# Shaping a minibinder against succinate dehydrogenase assembly factor 2

The site on this alphaproteobacterial protein, succinate dehydrogenase assembly factor 2, mixes oily and charged chemistry. Tryptophans and leucines lie close to arginines and acidic side chains, so a binder has to cover the hydrophobic surface without stranding the charges beside it. The starting design was a helical minibinder of 90 residues.

Target sequence: MAEDLSRVQRLKYRAWRRGMRECDLVLGAFADVRLVGMSDAELDAFEALMEAPDDQLWTWILGTVEPDPEFAGPMLDQVIAFGREDLS

Starting binder: QNRETLRELFRKMFRFMIKIIARRYGPGDGEFSDEDYEKLERLAEKYIKEAERELEDDEDPDDREKFRESFHDRLDEMYDDLEEFIRGKQ

Computed backbone of the complex, before any changes:
Amino acid sequence: MAEDLSRVQRLKYRAWRRGMRECDLVLGAFADVRLVGMSDAELDAFEALMEAPDDQLWTWILGTVEPDPEFAGPMLDQVIAFGREDLS
Amino acid sequence: QNRETLRELFRKMFRFMIKIIARRYGPGDGEFSDEDYEKLERLAEKYIKEAERELEDDEDPDDREKFRESFHDRLDEMYDDLEEFIRGKQ
Repeated sequence: MAEDLSRVQRLKYRAWRRGMRECDLVLGAFADVRLVGMSDAELDAFEALMEAPDDQLWTWILGTVEPDPEFAGPMLDQVIAFGREDLS
Repeated sequence: QNRETLRELFRKMFRFMIKIIARRYGPGDGEFSDEDYEKLERLAEKYIKEAERELEDDEDPDDREKFRESFHDRLDEMYDDLEEFIRGKQ
């Protein structure tokens, strides 16, 4: 559970304002739904994932390029699944 | 990915973008009417068809860079049309 709701709101704001519309929509919607339930470690992972360049992040969501190992992990897996409506 | 063609992925993700936009910017109760969804579906199909024509004109139909550019350009154009549509809603 997030211990700093101000941090959650700042991360949501950043997620919606990356600059590439595709990524804004996916990450912003993901953040609106998921961030409030995340632990501090999960929020750290999400914040680190947001360092990925938009054009590369988009190729990972589309599945046309394998994710860079630097960003690979459970958080990216969740974002990819969300962007494809593959959440089960 | 061998589970979906790039065209199937384009359609799936473009329609998901419509759903995200509708939820974020839609009416206060969070639902468009059936008629509004039909209009949004027709708008999405318009831009998907335009993208399909662009990809048919390309001699390399598996060019993923061209696919990404087409997705990006069509989404931007659709977003502008959607903004006008959403502004006109009650």

No affinity was measured here; every structure and outcome is a computed prediction.

At the start, the binder's helix 1 lay across the target's Trp16, Leu25, Trp58 and residues 82–86, while helix 3 met the target's Arg21, Glu22, Trp58 and Leu62. A script chose the mutations, all in the binder, and each variant was built on and compared with the current lead.

## The two contact helices

The first variant combined L6A, F16V and R24M in helix 1. Leu6 had no regular partner, Phe16 lay against the target's Phe82, Gly83 and Glu85, and Arg24 against its Trp16. My read of the prediction was a large loss in affinity. No reliable bound arrangement emerged. Smaller side chains may have left gaps, but no one mutation could be blamed.

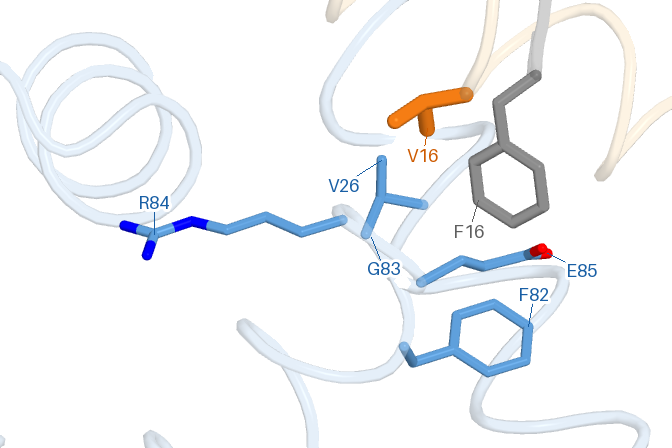
F16V near the target's Phe82, Gly83 and Glu85, with the old side chain in gray, the new one in orange and target residues in blue. Here and below, any dashes link polar atoms that lie close in one sampled model; the text counts only contacts that most of the models share.

M17N, R64Y and Y79D came next. Met17 had touched the target's Glu22, Leu25 and Trp58, Arg64 its Thr64, and Tyr79 its Arg21. The calculation placed this variant far below the current lead, with no dependable docking. Burying a polar asparagine against leucine and tryptophan was one plausible cost.

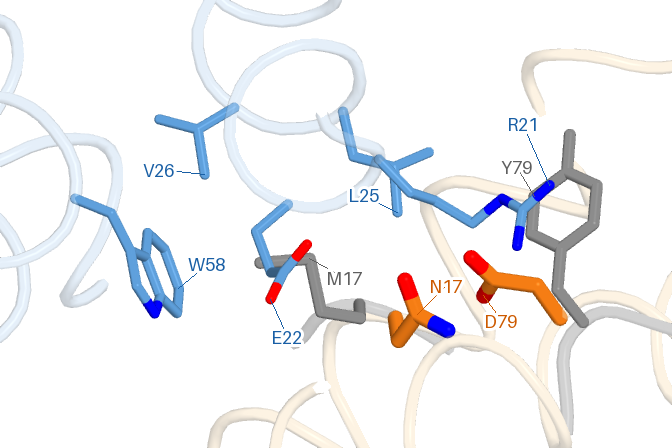
M17N and Y79D, laid onto the earlier design's pose, with the target's Arg21, Glu22, Leu25 and Trp58.

L40M changed a helix 2 residue with no steady target contact, and D76N changed a helix 3 aspartate that formed a salt bridge with the target's Arg21. The variant showed better predicted binding and became the lead. Asn76 hydrogen-bonded to Arg21, while Met40 stayed off the interface. A neutral amide may cost less to strip of water than a carboxylate, though either mutation could have supplied the gain.

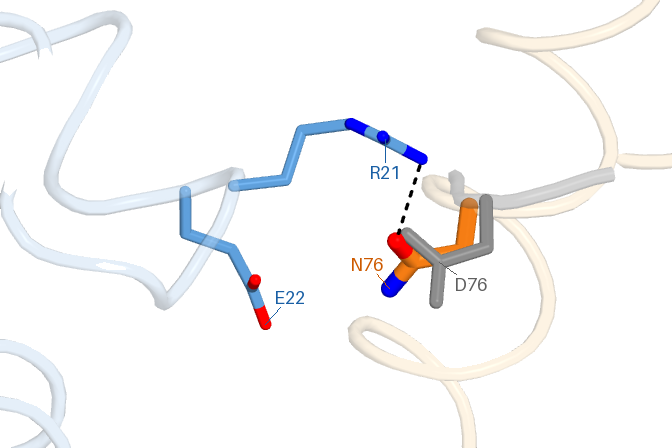
D76N beside the target's Arg21 and Glu22.

F16M, R68N and F71L altered both helices. Phe16 had rested on the target's residues 82, 83 and 85, Arg68 on its Thr59 and Leu62 with a hydrogen bond to Thr64, and Phe71 on its Glu22 and Trp58. The modelled grip was far looser than before. Met16 shifted to the target's Leu25 and Val26, while Asn68 and Leu71 only grazed their partners. The binder's Met17 also lost Trp58 and its Ile21 lost Leu25, suggesting a general loosening of the hydrophobic center.

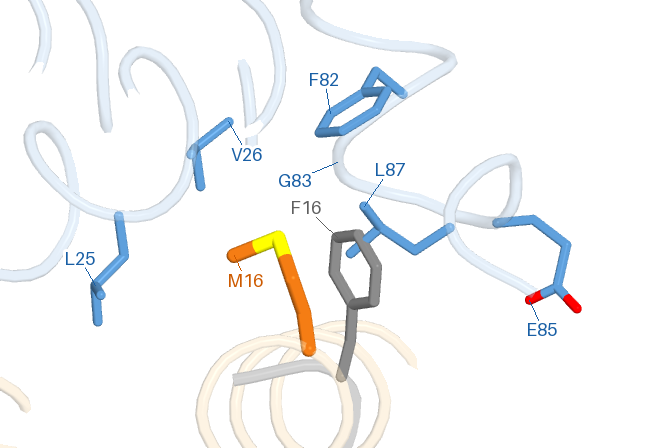
F16M among the target's Leu25, Val26, Phe82, Gly83 and Glu85.

R24K and R68F replaced the arginine on the target's Trp16 and the one on its Thr59, Leu62 and Thr64. The change hurt predicted binding. Lys24 still met Trp16 and Phe68 kept the same neighbors, but the hydrogen bond to Thr64 was gone. That bond, or arginine's flat contact with tryptophan, may have mattered.

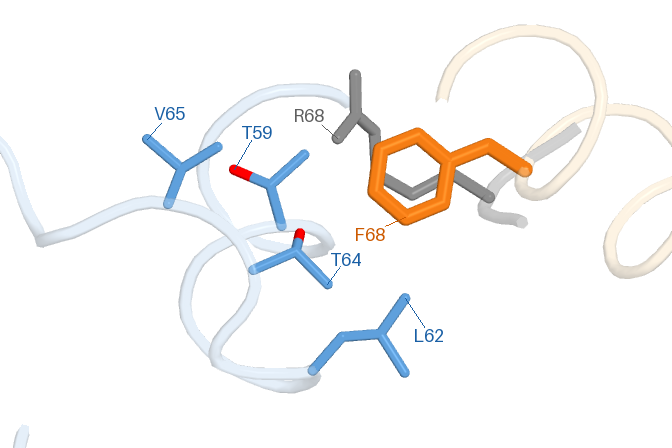
R68F with the target's Thr59, Leu62 and Thr64.

K12W, R24V and N76W removed polar side chains that had met the target's Leu87, Trp16 and Arg21, respectively. The computed strength of binding shrank sharply, and the binder found no convincing placement. Bulky rings may have been hard to fit at these polar edges.

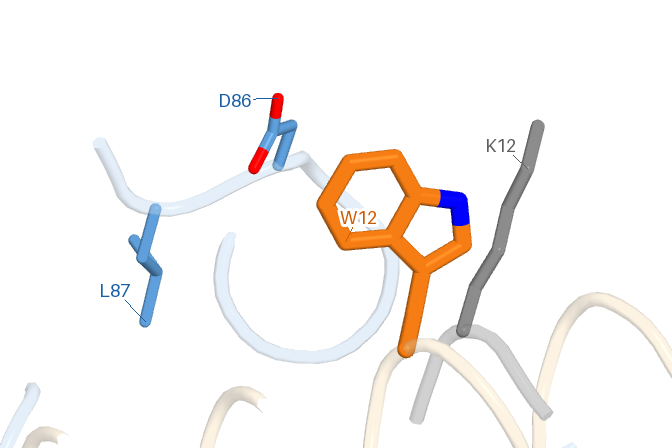
K12W near the target's Asp86 and Leu87.

## Around the target's Leu25 and Trp58

I20L, R68Y and L75N were made together. Ile20 had spanned the target's Trp16, Leu25 and Ala29, Arg68 its Thr59, Leu62 and Thr64, and Leu75 its Glu22 and Leu25. I read the computed result as a large drop in affinity. Leu20 retained only Leu25, and Asn75 merely brushed Arg21 and Glu22. The binder's Phe16 and Phe67 lost the target's Phe82 and Leu62. Tyr68 reached Trp58 and hydrogen-bonded to Thr64, and Asn76 gained a backbone hydrogen bond with Arg21, but these apparently could not offset the lost hydrophobic packing.

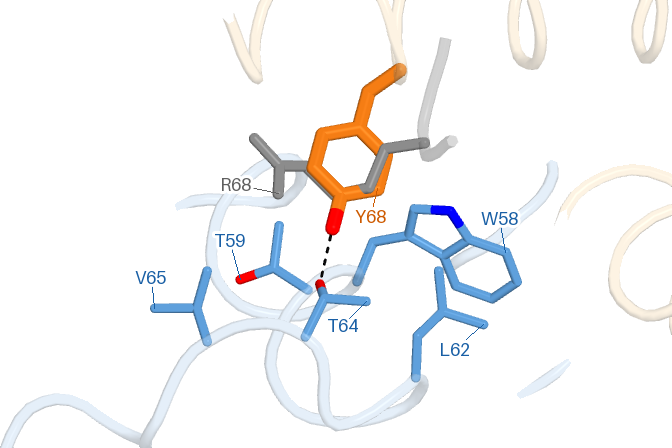
R68Y with the target's Trp58, Thr59, Leu62 and Thr64.

The next variant carried M17F, L75E and N76E. Met17 had touched the target's Leu25 and Trp58, Leu75 its Glu22 and Leu25, and Asn76 its Arg21. The prediction put it far beneath the lead, without a trustworthy complex. New acids near the target's Glu22 could have been repelled, and a rigid ring at 17 could have crowded the center.

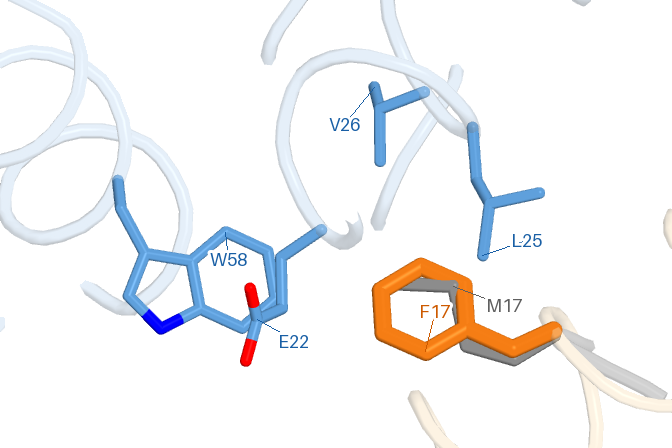
M17F facing the target's Glu22, Leu25, Val26 and Trp58.

F16H and L75R changed the ring on the target's Phe82, Gly83 and Glu85 and the leucine on its Glu22 and Leu25. Modelled binding was much poorer, and no clear binding mode survived. Both mutations put polar groups in place of hydrophobic packing, a likely penalty.

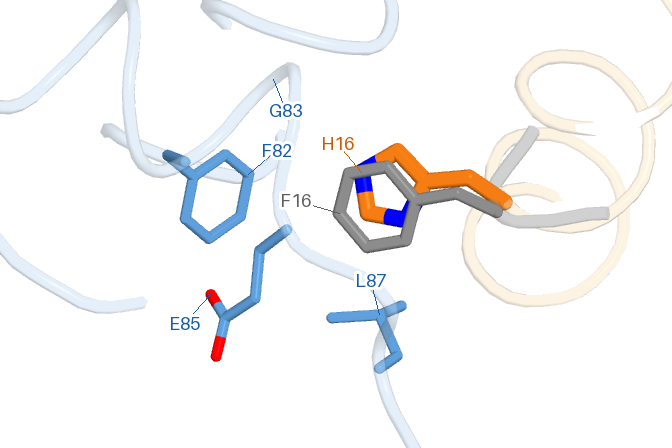
F16H near the target's Phe82, Gly83, Glu85 and Leu87.

L9Y and M17I followed. Leu9 had only skimmed the target's Leu62 and Arg84, whereas Met17 sat against its Leu25 and Trp58. The predicted grip was much looser, with the binder's position left uncertain. Isoleucine may have lacked methionine's reach, or tyrosine may have been too large.

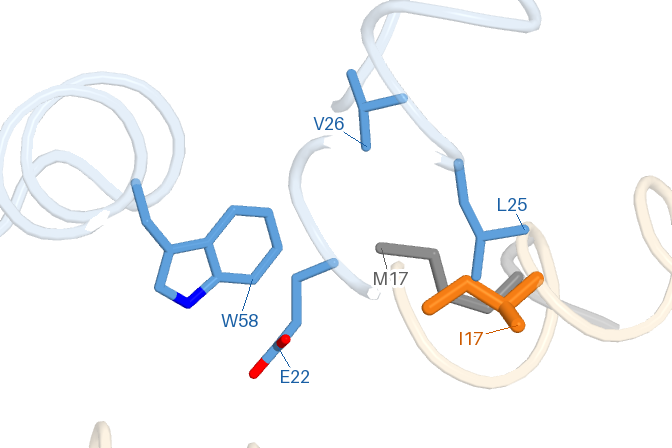
M17I with the target's Glu22, Leu25, Val26 and Trp58.

I20V, F67M and D80Q changed residues that had covered the target's Trp16, Leu25 and Ala29, rested on its Leu62, and grazed its Arg21, respectively. The change hurt computed binding. Val20 kept its partners, but Met67 left Leu62 for a faint contact with Thr64, and Gln80 had no lasting contact. Uncovering Leu62 was a plausible cause.

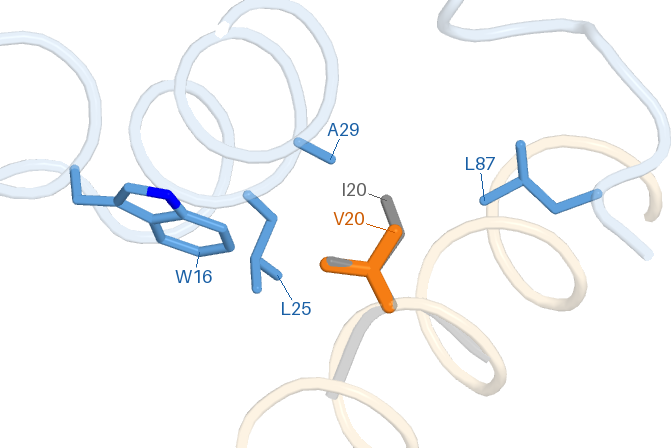
I20V against the target's Trp16, Leu25 and Ala29.

M17L alone tested the methionine that bridged the target's Leu25 and Trp58. The predicted strength of binding shrank. Leu17 held Leu25 but not Trp58, and the binder's Phe71 lost the target's Glu22. Hydrophobicity alone seemed insufficient: a long, flexible, unbranched chain would also explain why Asn, Phe and Ile had been in weaker variants.

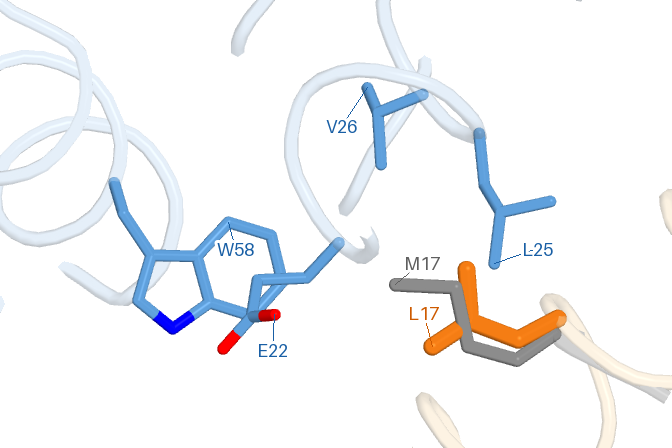
M17L with the target's Glu22, Leu25 and Trp58.

F71Q, also alone, replaced the helix 3 ring lying on the target's Glu22 and Trp58. My read was a steep fall in predicted affinity. The complex could no longer be modelled with confidence, probably because a polar amide could not supply the ring's broad packing against tryptophan.

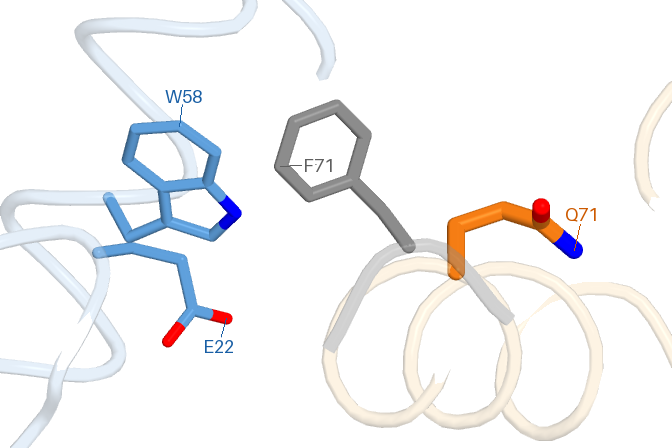
F71Q, laid onto the earlier design's pose, beside the target's Glu22 and Trp58.

## The Arg84 edge and the Trp58–Leu62 surface

K12R changed a helix 1 lysine that had leaned on the target's Leu87. The calculation placed it above the lead, and it was carried forward. Arg12 lay against the target's Arg84 and hydrogen-bonded to its backbone, despite their like charges. The binder's Glu4 gained a salt bridge to Arg84, and its Met13 reached the target's Gly83. Arginine's extra hydrogen-bond donors probably helped organize this edge, with Glu4 easing the repulsion.

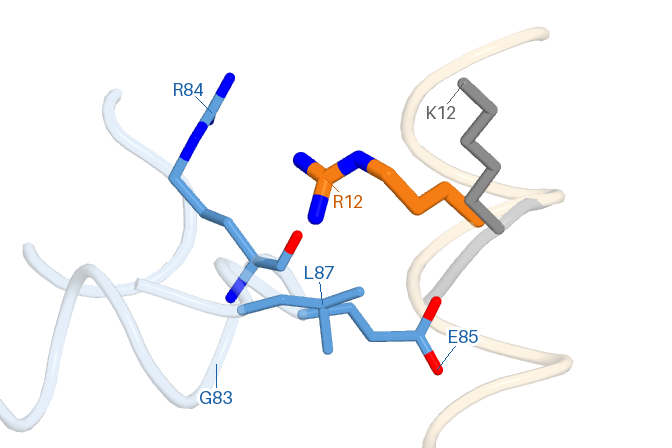
K12R among the target's Gly83, Arg84, Glu85 and Leu87.

L9I and I21L swapped isomers in helix 1, where Leu9 now touched the target's Leu62 and Ile21 its Leu25. The variant showed far poorer predicted binding and no settled placement. Branching may have mattered, but the contacts did not explain so large an effect.

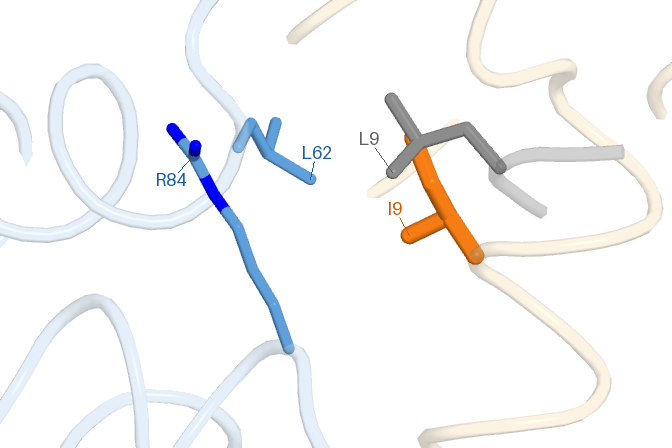
L9I near the target's Leu62 and Arg84.

Y37L changed a helix 2 residue away from the interface, and R68F the arginine then lying on the target's Trp58, Thr59 and Leu62. The computed grip was far looser. Leu37 made no steady contact, and Phe68 kept Thr59 and Leu62 but lost Trp58. The binder's Glu4 salt bridge and Arg12 packing with the target's Arg84 also disappeared. The binder may have shifted, through either mutation.

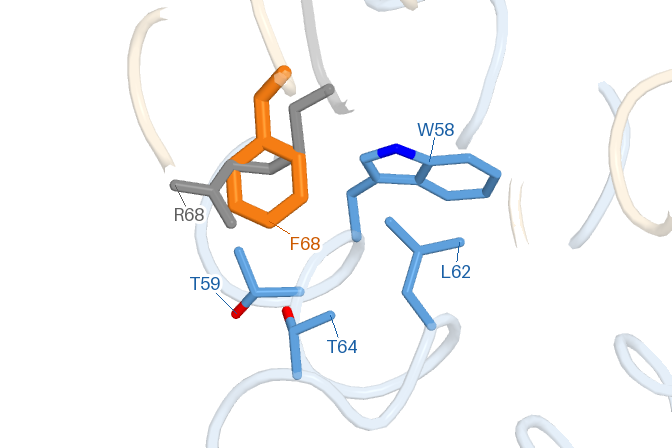
R68F with the target's Trp58, Thr59, Leu62 and Thr64.

R68H and F71M altered that same arginine and the ring on the target's Glu22 and Trp58. The change badly hurt predicted binding. His68 touched Thr59 and hydrogen-bonded to Thr64, but left Trp58 and Leu62, while Met71 scarcely reached Trp58. The binder's Met13, Asn76 and Tyr79 gained contacts, but its Glu4 salt bridge was lost. Poor coverage of Trp58 was the likeliest cost.

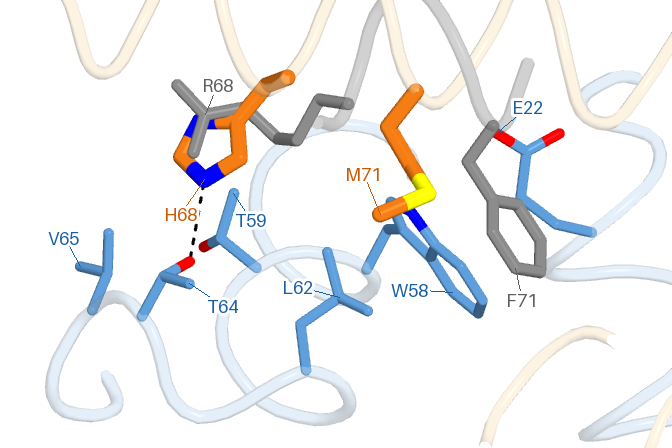
R68H and F71M with the target's Glu22, Trp58, Thr59, Leu62 and Thr64.

F71Q was tried again, now alongside Arg12, removing the same packing on the target's Glu22 and Trp58. The modelled strength of binding shrank greatly, again with no credible complex. The improved edge apparently could not make up for the missing ring.

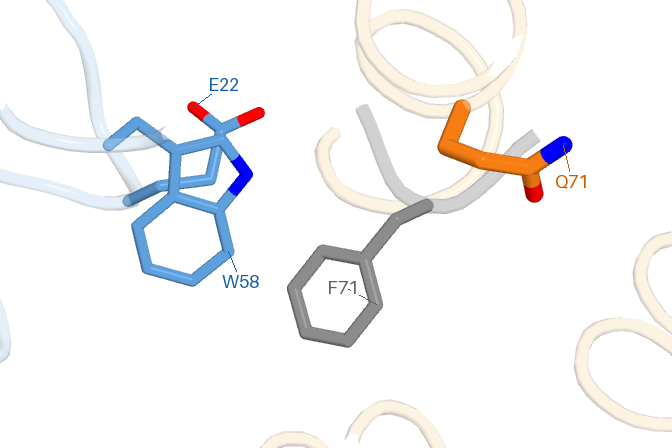
F71Q next to the target's Glu22 and Trp58.

F16L, G26A and Y79W were combined. Phe16 had touched the target's Phe82, Gly83 and Glu85, Gly26 sat in a loop without target contact, and Tyr79 rested on the target's Arg21. I read the prediction as a gain in affinity, and this variant became the lead. Leu16 met Gly83 and Leu87, Trp79 lay on Arg21, and Ala26 stayed clear, while the binder's Met17 lost the target's Val26. Leucine may have fitted better than the Val, Met or His tried earlier, tryptophan may have offered arginine a broader face, and alanine may have stiffened the loop. None was tested alone.

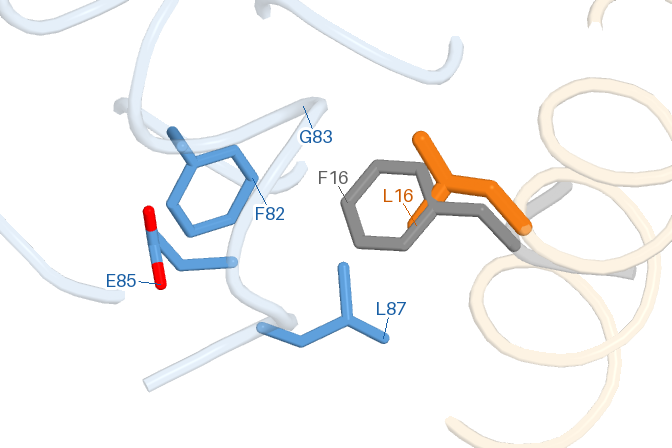
F16L with the target's Phe82, Gly83, Glu85 and Leu87.

## What the target wants

That variant was the best overall, carrying K12R, F16L, G26A, L40M, D76N and Y79W. Its predicted binding was far better than the starting design's, with a confidently modelled interface.

Final binder: QNRETLRELFRRMFRLMIKIIARRYAPGDGEFSDEDYEKMERLAEKYIKEAERELEDDEDPDDREKFRESFHDRLNEMWDDLEEFIRGKQ

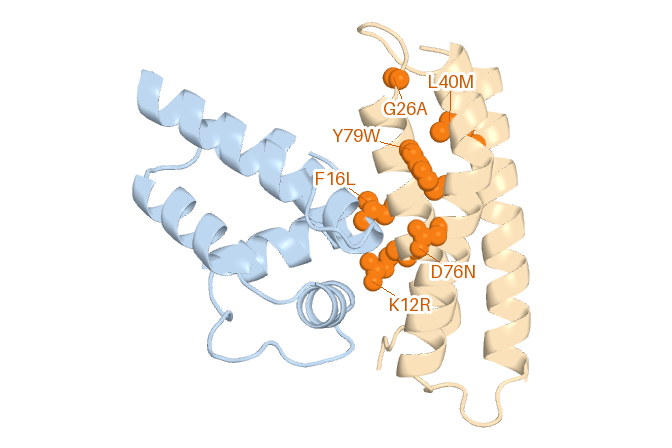
The final complex, with the target in pale blue, the binder in pale orange and side chains that differ from the start as orange spheres.

The predictions favored a closely fitted hydrophobic center on the target's Leu25, Trp58 and Leu62. Single mutations gave the clearest evidence, for an aromatic ring at binder position 71 and a long, flexible methionine at 17. The binder's Leu9, Met13, Leu16, Ile20, Ile21, Phe67 and Leu75 completed the nonpolar face, though their individual contributions were not separated.

At the rim, the predictions favored binder arginines at 24, on the target's Trp16 and finally paired with its Asp32, and at 68, along its Trp58 and Thr59. Arginine also beat lysine at 12, although its Arg84 contacts were not evident in the final model. The target's Arg21 was met by a neutral amide at binder position 76 and a broad ring at 79, and its Glu22 by a hydrogen bond from the binder's His72.

The predictions disfavored polar or charged groups at binder positions 16, 17, 71 and 75, and replacements that pulled away from the target's Trp58 or Leu62. Even similar hydrophobic side chains were not safe substitutes in the center.